Interviewer: The target is a VOC domain-containing protein from Poribacteria bacterium, possibly just one domain of it: MEASLWNIGIKVEDLDAEISFFEELGGKLLSRGSRIREDGDHPHALLEFGGTRLFLTPKPVFQDALDHLLMPGLTHAVFEVDDLDEAYQRLTALGTEVLLAPVEISTDFGSRRISFYRSPNGLVFEVMQILESKV

The starting binder is a nanobody: QVQLVESGGGLVQAEGSLRLSCLVSGDYFIYNPLGWYRQAPGKQREFVARINTLGRTKYADSVRGRFTISKDNSKKTLYLQMGSLQPEDTAVYYCRLYSYDGYWGQGTQVTVSS

Computed backbone of the complex, before any changes:
């Protein structure tokens, strides 16, 4: 399975403050949006900094599938693959827990298929397939 | 599209039992975690139980030992076996599919009389 790191996920307490902090360090805001959900708005930002992308949100989408509350900080790595269905089949054959099964989403920075997993050893990670990029 | 339909609620005396069912239409039943939540009048919806994609379960402290979550993949049905029911268990019970969009059933009323 060939994969490349696309971004790092980060839980933040104050999204605006964290965006401003990284912009002062020379980070570039690539995109900003919010997903409306039943429990309210789930805002997010995508930044470019340090040779990679940082995805910031106060409400990670996979939080409710975990047995513990995520603290502010790094939450997961996000790996891009060419074929998410093949990746899903391989991961499940290895006994990997699925936190969120593959689903197509549209975001302010493009469309993609995303999925979230926990390894047998406890590592949370996302695997996704880009369908259309706007950034 | 995914629909979740709860059934099995009703009126029961304290110390009684009920079994709730949630029929899940669509393709996501096997591939996502599933759970039960409940909402009493005037309170926020609260977690009751979850079963993950590997079959492992978690329960709220208030129901541990009294409730059992299970699923039947061939019937695409999630269950909640509730025993030793108490008046504080009175609520509308919702099933949940843990997906990106977060699908919920419309709820089934459970009323426990003293």
């Amino acid at each position: 399975m060939e994969a490349s790191l696309w971004n790092i996920g980060i839980k933040v307490e104050d999204l605006d403050a964290e965006i401003s902090f990284f912009e002062e360090l020379g980070g570039k805001l690539l995109s900003r949006g919010s997903r409306i959900r039943e429990d309210g708005d789930h805002p997010h930002a995508l930044l470019e900094f340090g040779g990679t992308r940082l995805f910031l949100t106060p409400k990670p989408v996979f939080q409710d599938a975990l047995d513990h509350l995520l603290m502010p900080g790094l939450t997961h790595a996000v790996f891009e693959v060419d074929d998410l269905d093949e990746a899903y089949q391989r991961l499940t054959a290895l006994g990997t827990e699925v936190l969120l099964a593959p689903v197509e989403i549209s975001t302010d920075f493009g469309s993609r298929r995303i999925s979230f997993y926990r390894s047998p050893n406890g590592l949370v990670f996302e695997v996704m397939q880009i369908l259309e990029s706007k950034v | 599209q995914v629909q979740l339909v709860e059934s099995g609620g009703g009126l029961v005396q304290a110390e009684g039992s009920l079994r709730l069912s949630c029929l899940v239409s669509g393709d996501y039943f096997i591939y996502n975690p599933l759970g039960w939540y409940r909402q009493a009048p005037g309170k926020q919806r609260e977690f009751v139980a979850r079963i993950n994609t590997l079959g492992r379960t978690k329960y709220a402290d208030s129901v541990r030992g009294r409730f059992t979550i299970s699923k039947d993949n061939s019937k695409k049905t999630l269950y909640l076996q509730m025993g030793s029911l108490q008046p504080e268990d009175t609520a509308v019970y919702y099933c949940r599919l843990y997906s990106y969009d977060g699908y919920w059933g419309q709820g089934t009323q459970v009323t426990v009389s003293s």

Numbering runs sequentially along each chain, without an antibody scheme. Where does the nanobody sit?

Designer: It covers the target's stretch from Gly95 to Ala101, with Tyr88 nearby, and reaches a nonpolar patch of Val61, Val103, Ile105 and Ile114 beside Arg35 and Arg37. It also meets a partly acidic segment from Asp64 to Asp67. All structures and outcomes here are computed, and none has been checked by experiment.

Interviewer: The first trial mutates the binder's tyrosine 100 to alanine, in CDR3. What happens?

Designer: Predicted affinity falls sharply. Tyr100 lies against the target's Arg35, Val61, Val103, Ile105 and Ile114, and its backbone hydrogen-bonds to Arg37. With alanine, the complex cannot be placed reliably. A methyl group presumably leaves bare much of the patch that the ring covers.

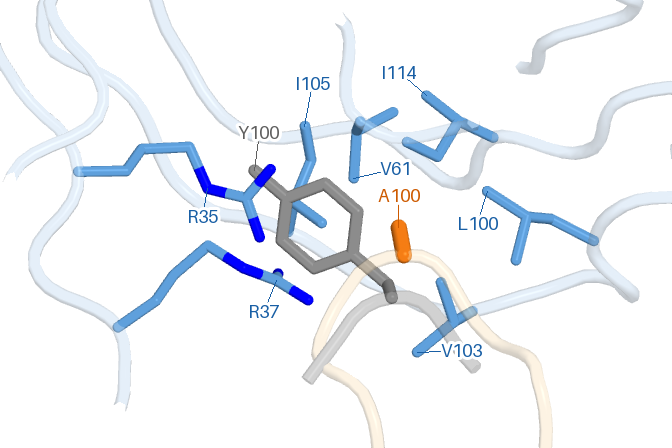
Tyrosine 100 to alanine near the target's Arg35, Val61, Val103, Ile105 and Ile114, with the old side chain gray, the new one orange and target residues blue. Throughout, dashed lines are the polar contacts of just the one model drawn; a bond that most other predictions lack is treated as absent in the text.

Interviewer: What about arginine 50 to lysine, in CDR2?

Designer: Computed binding goes down. Arg50 hydrogen-bonds to the backbone of the target's Asp64 and Leu66 and forms a salt bridge with Asp67. The lysine variant has no trustworthy binding geometry. Since it keeps the charge, what is missing is probably arginine's broad guanidinium group, which can reach several acceptors at once.

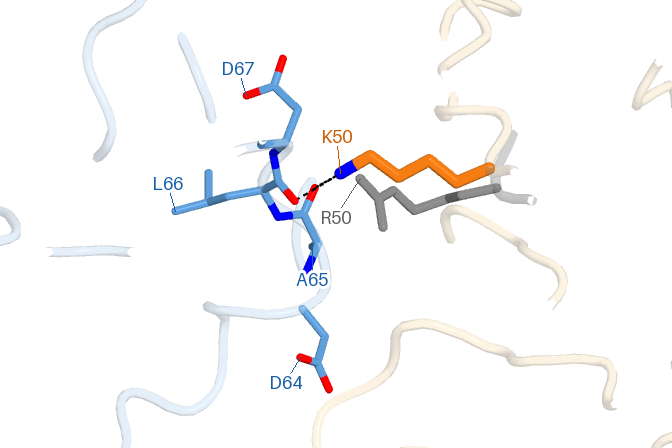
Arginine 50 to lysine beside the target's Asp64 to Asp67.

Interviewer: And lysine 58 to histidine, in the same CDR?

Designer: Predicted affinity rises, and this becomes the parent sequence, the best design so far, on which further mutations are made. Lys58 rests against the target's Asp67, while His58 only grazes it. The contacts don't explain the gain.

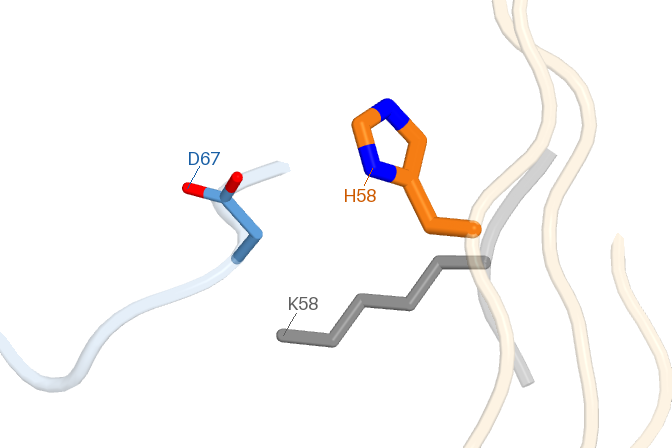
Lysine 58 to histidine near the target's Asp67.

Interviewer: How does leucine 54 to isoleucine fare?

Designer: It decreases predicted affinity, so leucine stays. In CDR2, Leu54 touches the target's Gly95 and Glu97, but isoleucine keeps only Glu97. Branching closer to the backbone may suit this loop less well, even at the same size and hydrophobicity.

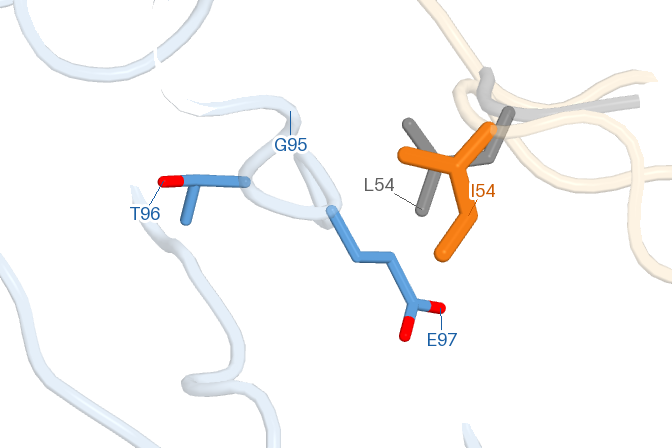
Leucine 54 to isoleucine beside the target's Gly95, Thr96 and Glu97.

Interviewer: Suppose threonine 53 to asparagine comes together with leucine 54 to arginine.

Designer: Computed binding goes down a long way, and neither is kept. In the parent sequence, Thr53 sits against the target's Val98 and hydrogen-bonds to its backbone, while Leu54 covers Gly95 and Glu97. The double mutant has no dependable modelled position, and this trial alone cannot separate the two effects.

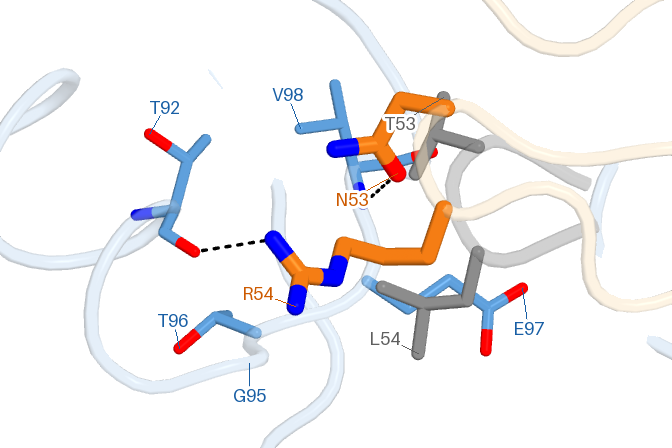
Threonine 53 to asparagine and leucine 54 to arginine near the target's Gly95 to Val98.

Interviewer: In CDR1, what does phenylalanine 29 to serine do?

Designer: Predicted affinity decreases steeply, so it is set aside. Neither side chain makes lasting contact with the target. Elsewhere, the binder's Asn32 settles against the target's Ala101, and the binder's Arg96 comes close to the target's Arg37. Losing the ring may shift the loops and bring those positive charges together, though that explanation is indirect.

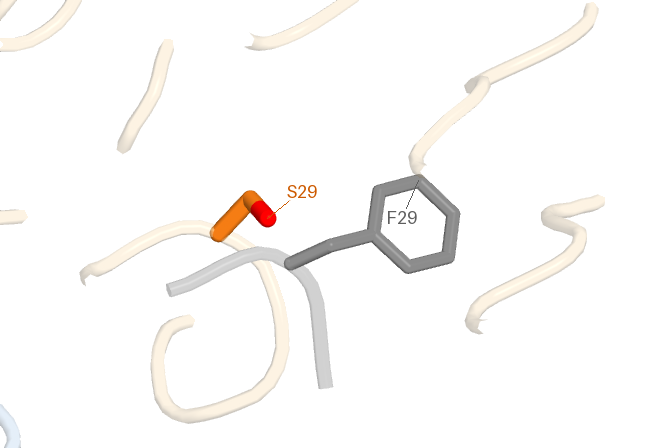
Phenylalanine 29 to serine, with no target residue close enough to draw.

Interviewer: Now take phenylalanine 29 to serine with tyrosine 31 to asparagine.

Designer: Here computed binding goes up, and both mutations join His58 in the parent sequence. Tyr31 only skims the target's Tyr88, Val98 and Ala101, whereas Asn31 nestles against Tyr88 and hydrogen-bonds to it. Ser29 now brushes Tyr88 and Ala101, and the binder's Tyr100 gains contact with the target's Leu100. Since serine alone does poorly, Asn31 makes the difference, perhaps because its short amide fits closely against Tyr88. Whether it needs Ser29 is untested.

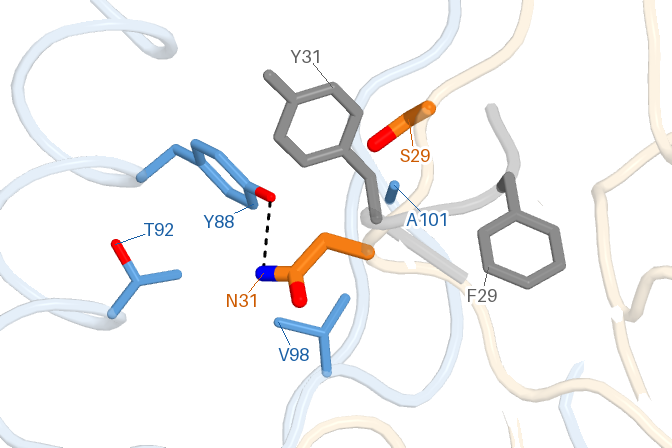
Phenylalanine 29 to serine and tyrosine 31 to asparagine near the target's Tyr88, Val98 and Ala101.

Interviewer: What comes of aspartate 101 to asparagine, in CDR3?

Designer: Predicted affinity holds about level, and the parent sequence stands. The binder's Asp101 forms a salt bridge with the target's Arg37, while neutral asparagine makes no persistent contact. The bridge seems to add little, as often happens when water competes for the charges.

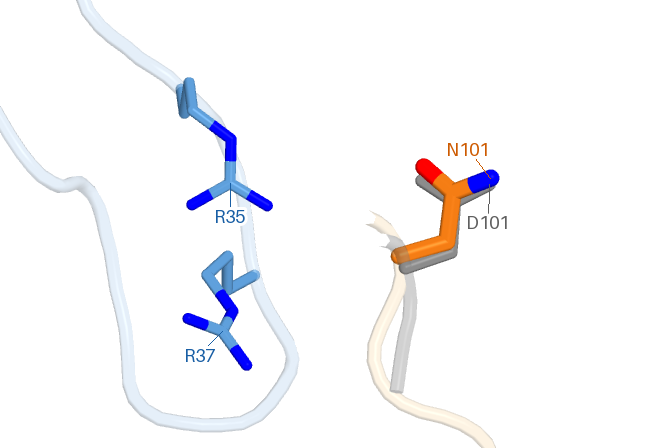
Aspartate 101 to asparagine near the target's Arg35 and Arg37.

Interviewer: And tyrosine 100 to alanine on the current parent sequence?

Designer: Computed binding goes down, though less drastically than before, and tyrosine stays. Alanine only faintly reaches the patch around the target's Val61, Leu100, Val103, Ile105 and Ile114 that the ring covers. The binder also loses hydrogen bonds from Asn31 to Tyr88 and from Arg50 to the Ala65 backbone. Its Tyr28 picks up the target's Tyr88 and Pro102, and Asn32 picks up Ala101, but these apparently cannot replace the ring.

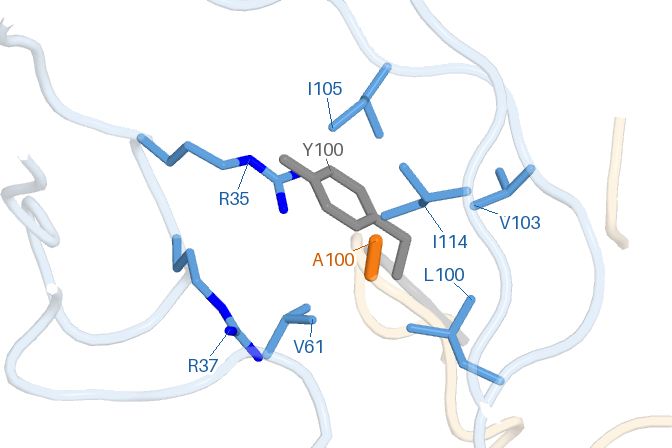
Tyrosine 100 to alanine facing the target's Val61, Leu100, Val103, Ile105 and Ile114.

Interviewer: Next door, what is the effect of serine 99 to threonine?

Designer: There is no real change in predicted affinity, so serine remains. Both side chains just skirt the target's Leu100, and the extra methyl finds no new partner. The binder's Asn31 eases off Tyr88, and Tyr100 off Leu100 and Val103, without an evident cost.

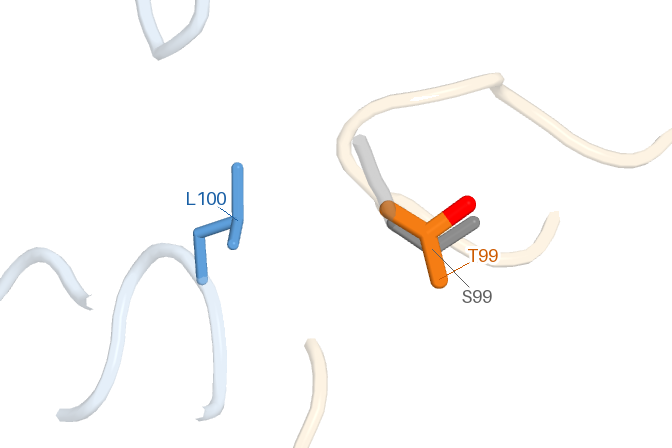
Serine 99 to threonine near the target's Leu100.

Interviewer: Back in CDR1, how about proline 33 to phenylalanine?

Designer: Predicted affinity falls heavily, and proline is retained. Pro33 fits against the target's Leu99, and with phenylalanine no reliable complex emerges. The larger ring may not fit there, or the loop may need proline's rigid backbone.

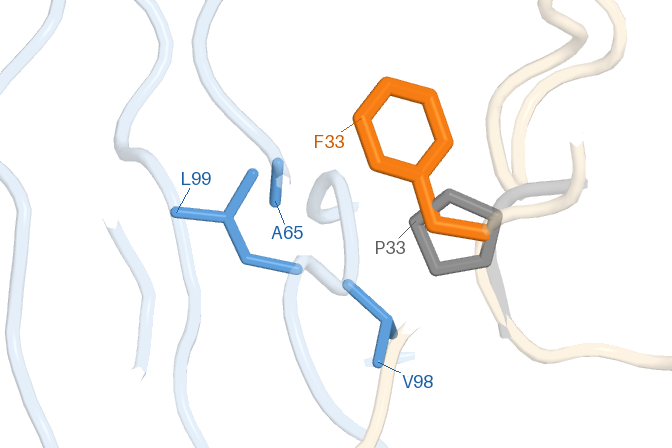
Proline 33 to phenylalanine near the target's Ala65, Val98 and Leu99.

Interviewer: What does aspartate 101 to valine give?

Designer: Much the same computed binding, so it is not adopted. The salt bridge to the target's Arg37 gives way to a glancing contact, and the binder's Asn31 sits less closely against Tyr88. With both asparagine and valine tolerated, the charge here looks dispensable.

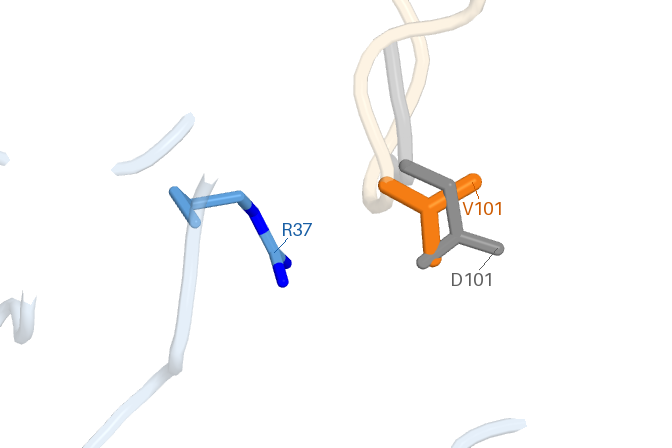
Aspartate 101 to valine beside the target's Arg37.

Interviewer: And threonine 53 to asparagine by itself?

Designer: Predicted affinity increases, and Asn53 enters the parent sequence. It keeps threonine's contact and backbone hydrogen bond with the target's Val98, adds a hydrogen bond to the Thr96 backbone and leans against Glu97. The longer amide, both donor and acceptor, seems well matched to this exposed backbone. CDR1 also draws in: Ser29 hydrogen-bonds to Tyr88, Asn31 meets Val98 and Asn32 meets Ala101. This casts suspicion on Arg54 in the earlier pairing, although the parent sequence has changed since then.

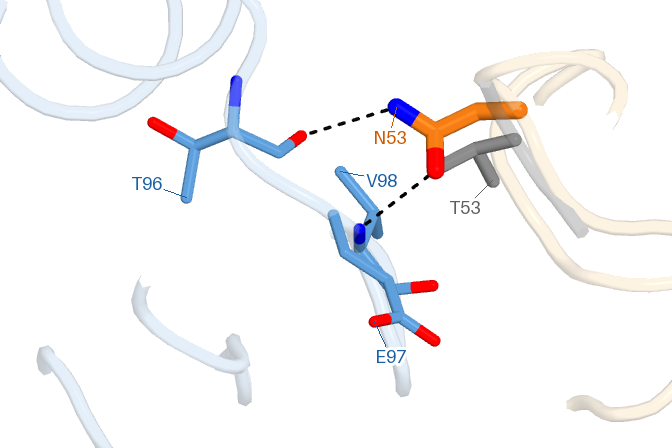
Threonine 53 to asparagine along the target's Thr96, Glu97 and Val98.

Interviewer: What follows from asparagine 53 to valine plus arginine 56 to phenylalanine, both in CDR2?

Designer: A large decrease in predicted affinity, so both are dropped. Valine still touches the target's Val98, but the hydrogen bonds to the Thr96 and Val98 backbone disappear. Arg56 has no stable contact, and phenylalanine hardly reaches Gly95. The binder's His58 gains a hydrogen bond to Glu97, but Ser29 loses its bond to Tyr88, and Asn31 leaves Val98. Its Arg50 loses the Leu66 backbone and approaches the target's like-charged Arg118. Losing the amide at 53 is a plausible cause, but neither mutation is isolated.

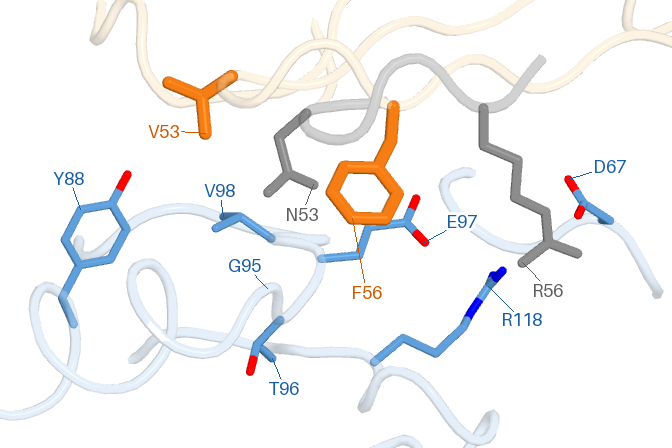
Asparagine 53 to valine and arginine 56 to phenylalanine near the target's Gly95 to Val98.

Interviewer: How does asparagine 52 to serine compare?

Designer: Computed binding is essentially unchanged, and asparagine stays. The binder's Asn52 hydrogen-bonds to the target's Glu97, whereas serine simply rests against it. That bond appears optional, at least with a small polar replacement.

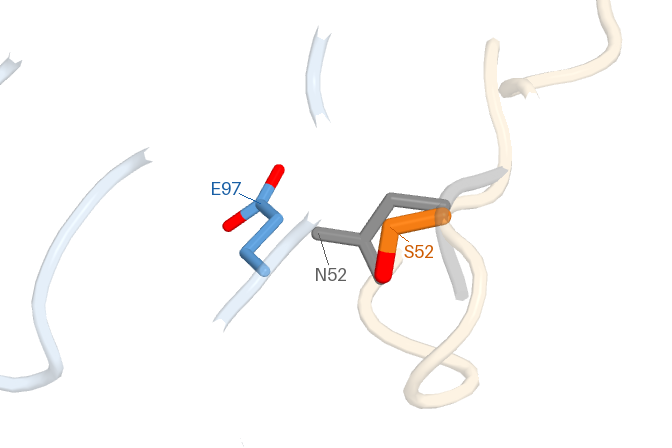
Asparagine 52 to serine beside the target's Glu97.

Interviewer: What about asparagine 31 to phenylalanine?

Designer: Predicted affinity falls, leaving the parent sequence as it is. Asn31 hydrogen-bonds to the target's Tyr88 and touches Val98. Phenylalanine spreads over Tyr88, Thr92 and Val98 but cannot make that bond. Taken with the original tyrosine, this suggests that a compact polar group suits the spot better than an aromatic ring.

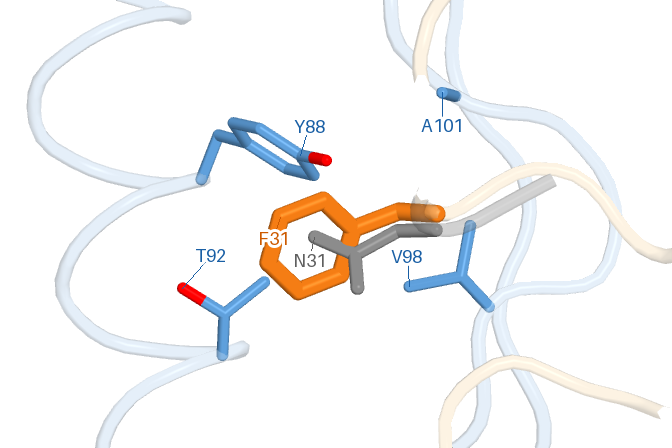
Asparagine 31 to phenylalanine near the target's Tyr88, Thr92 and Val98.

Interviewer: And tyrosine 98 to tryptophan, in CDR3?

Designer: Computed binding goes down, so tyrosine is kept. Both rings lie against the target's Asp64 and Ala65, and tryptophan even adds a hydrogen bond to the Asp64 backbone. The contacts don't account for the loss, though the extra bulk may be awkward to accommodate.

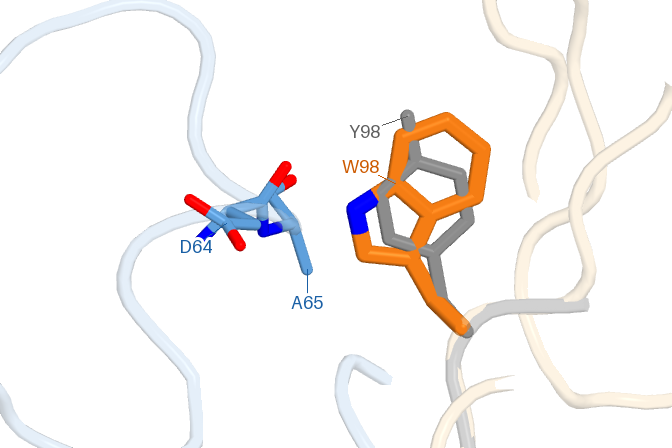
Tyrosine 98 to tryptophan against the target's Asp64 and Ala65.

Interviewer: Which design comes out best overall?

Designer: The one carrying phenylalanine 29 to serine, tyrosine 31 to asparagine, threonine 53 to asparagine and lysine 58 to histidine. Its predicted affinity is far above the starting nanobody's, and its interface is modelled with confidence.

Its sequence is: QVQLVESGGGLVQAEGSLRLSCLVSGDYSINNPLGWYRQAPGKQREFVARINNLGRTHYADSVRGRFTISKDNSKKTLYLQMGSLQPEDTAVYYCRLYSYDGYWGQGTQVTVSS

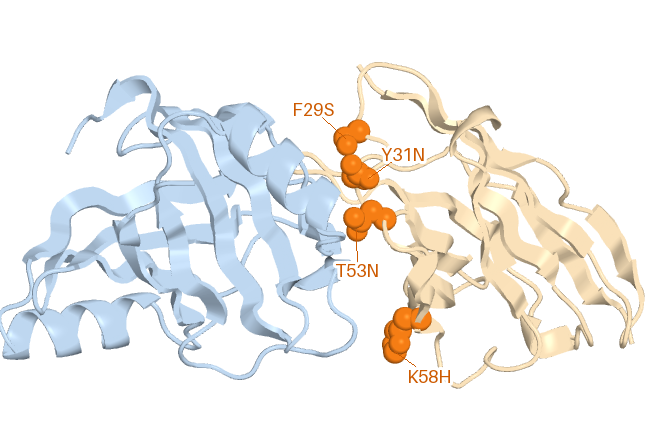
The whole final complex, with the target pale blue, the binder pale orange and the side chains that differ from the start as orange spheres.

Interviewer: So what does this target want from a binder?

Designer: The predictions favor a large aromatic side chain at binder position 100, covering the target's nonpolar patch around Val61, Val103, Ile105 and Ile114. They favor arginine at 50 for hydrogen bonds to the backbone from Asp64 to Leu66, and asparagine at 53 for the backbone of Thr96 and Val98. The target's Tyr88 is best served by small polar partners, Asn31 together with Ser29. Close fits come from the binder's Pro33 against Leu99, Leu54 along Gly95 to Glu97, and Tyr98 over Asp64 and Ala65. Histidine is preferred to lysine at 58, for unclear reasons, while 52, 99 and 101 tolerate the substitutions tried.

The predictions argue against shrinking Tyr100, swapping Arg50 for lysine or Leu54 for isoleucine, adding bulk at 31, 33 or 98, and introducing Ser29 while Tyr31 remains. An extra contact or hydrogen bond does not by itself mean higher predicted affinity, so the side chain's shape and its neighbors need weighing too.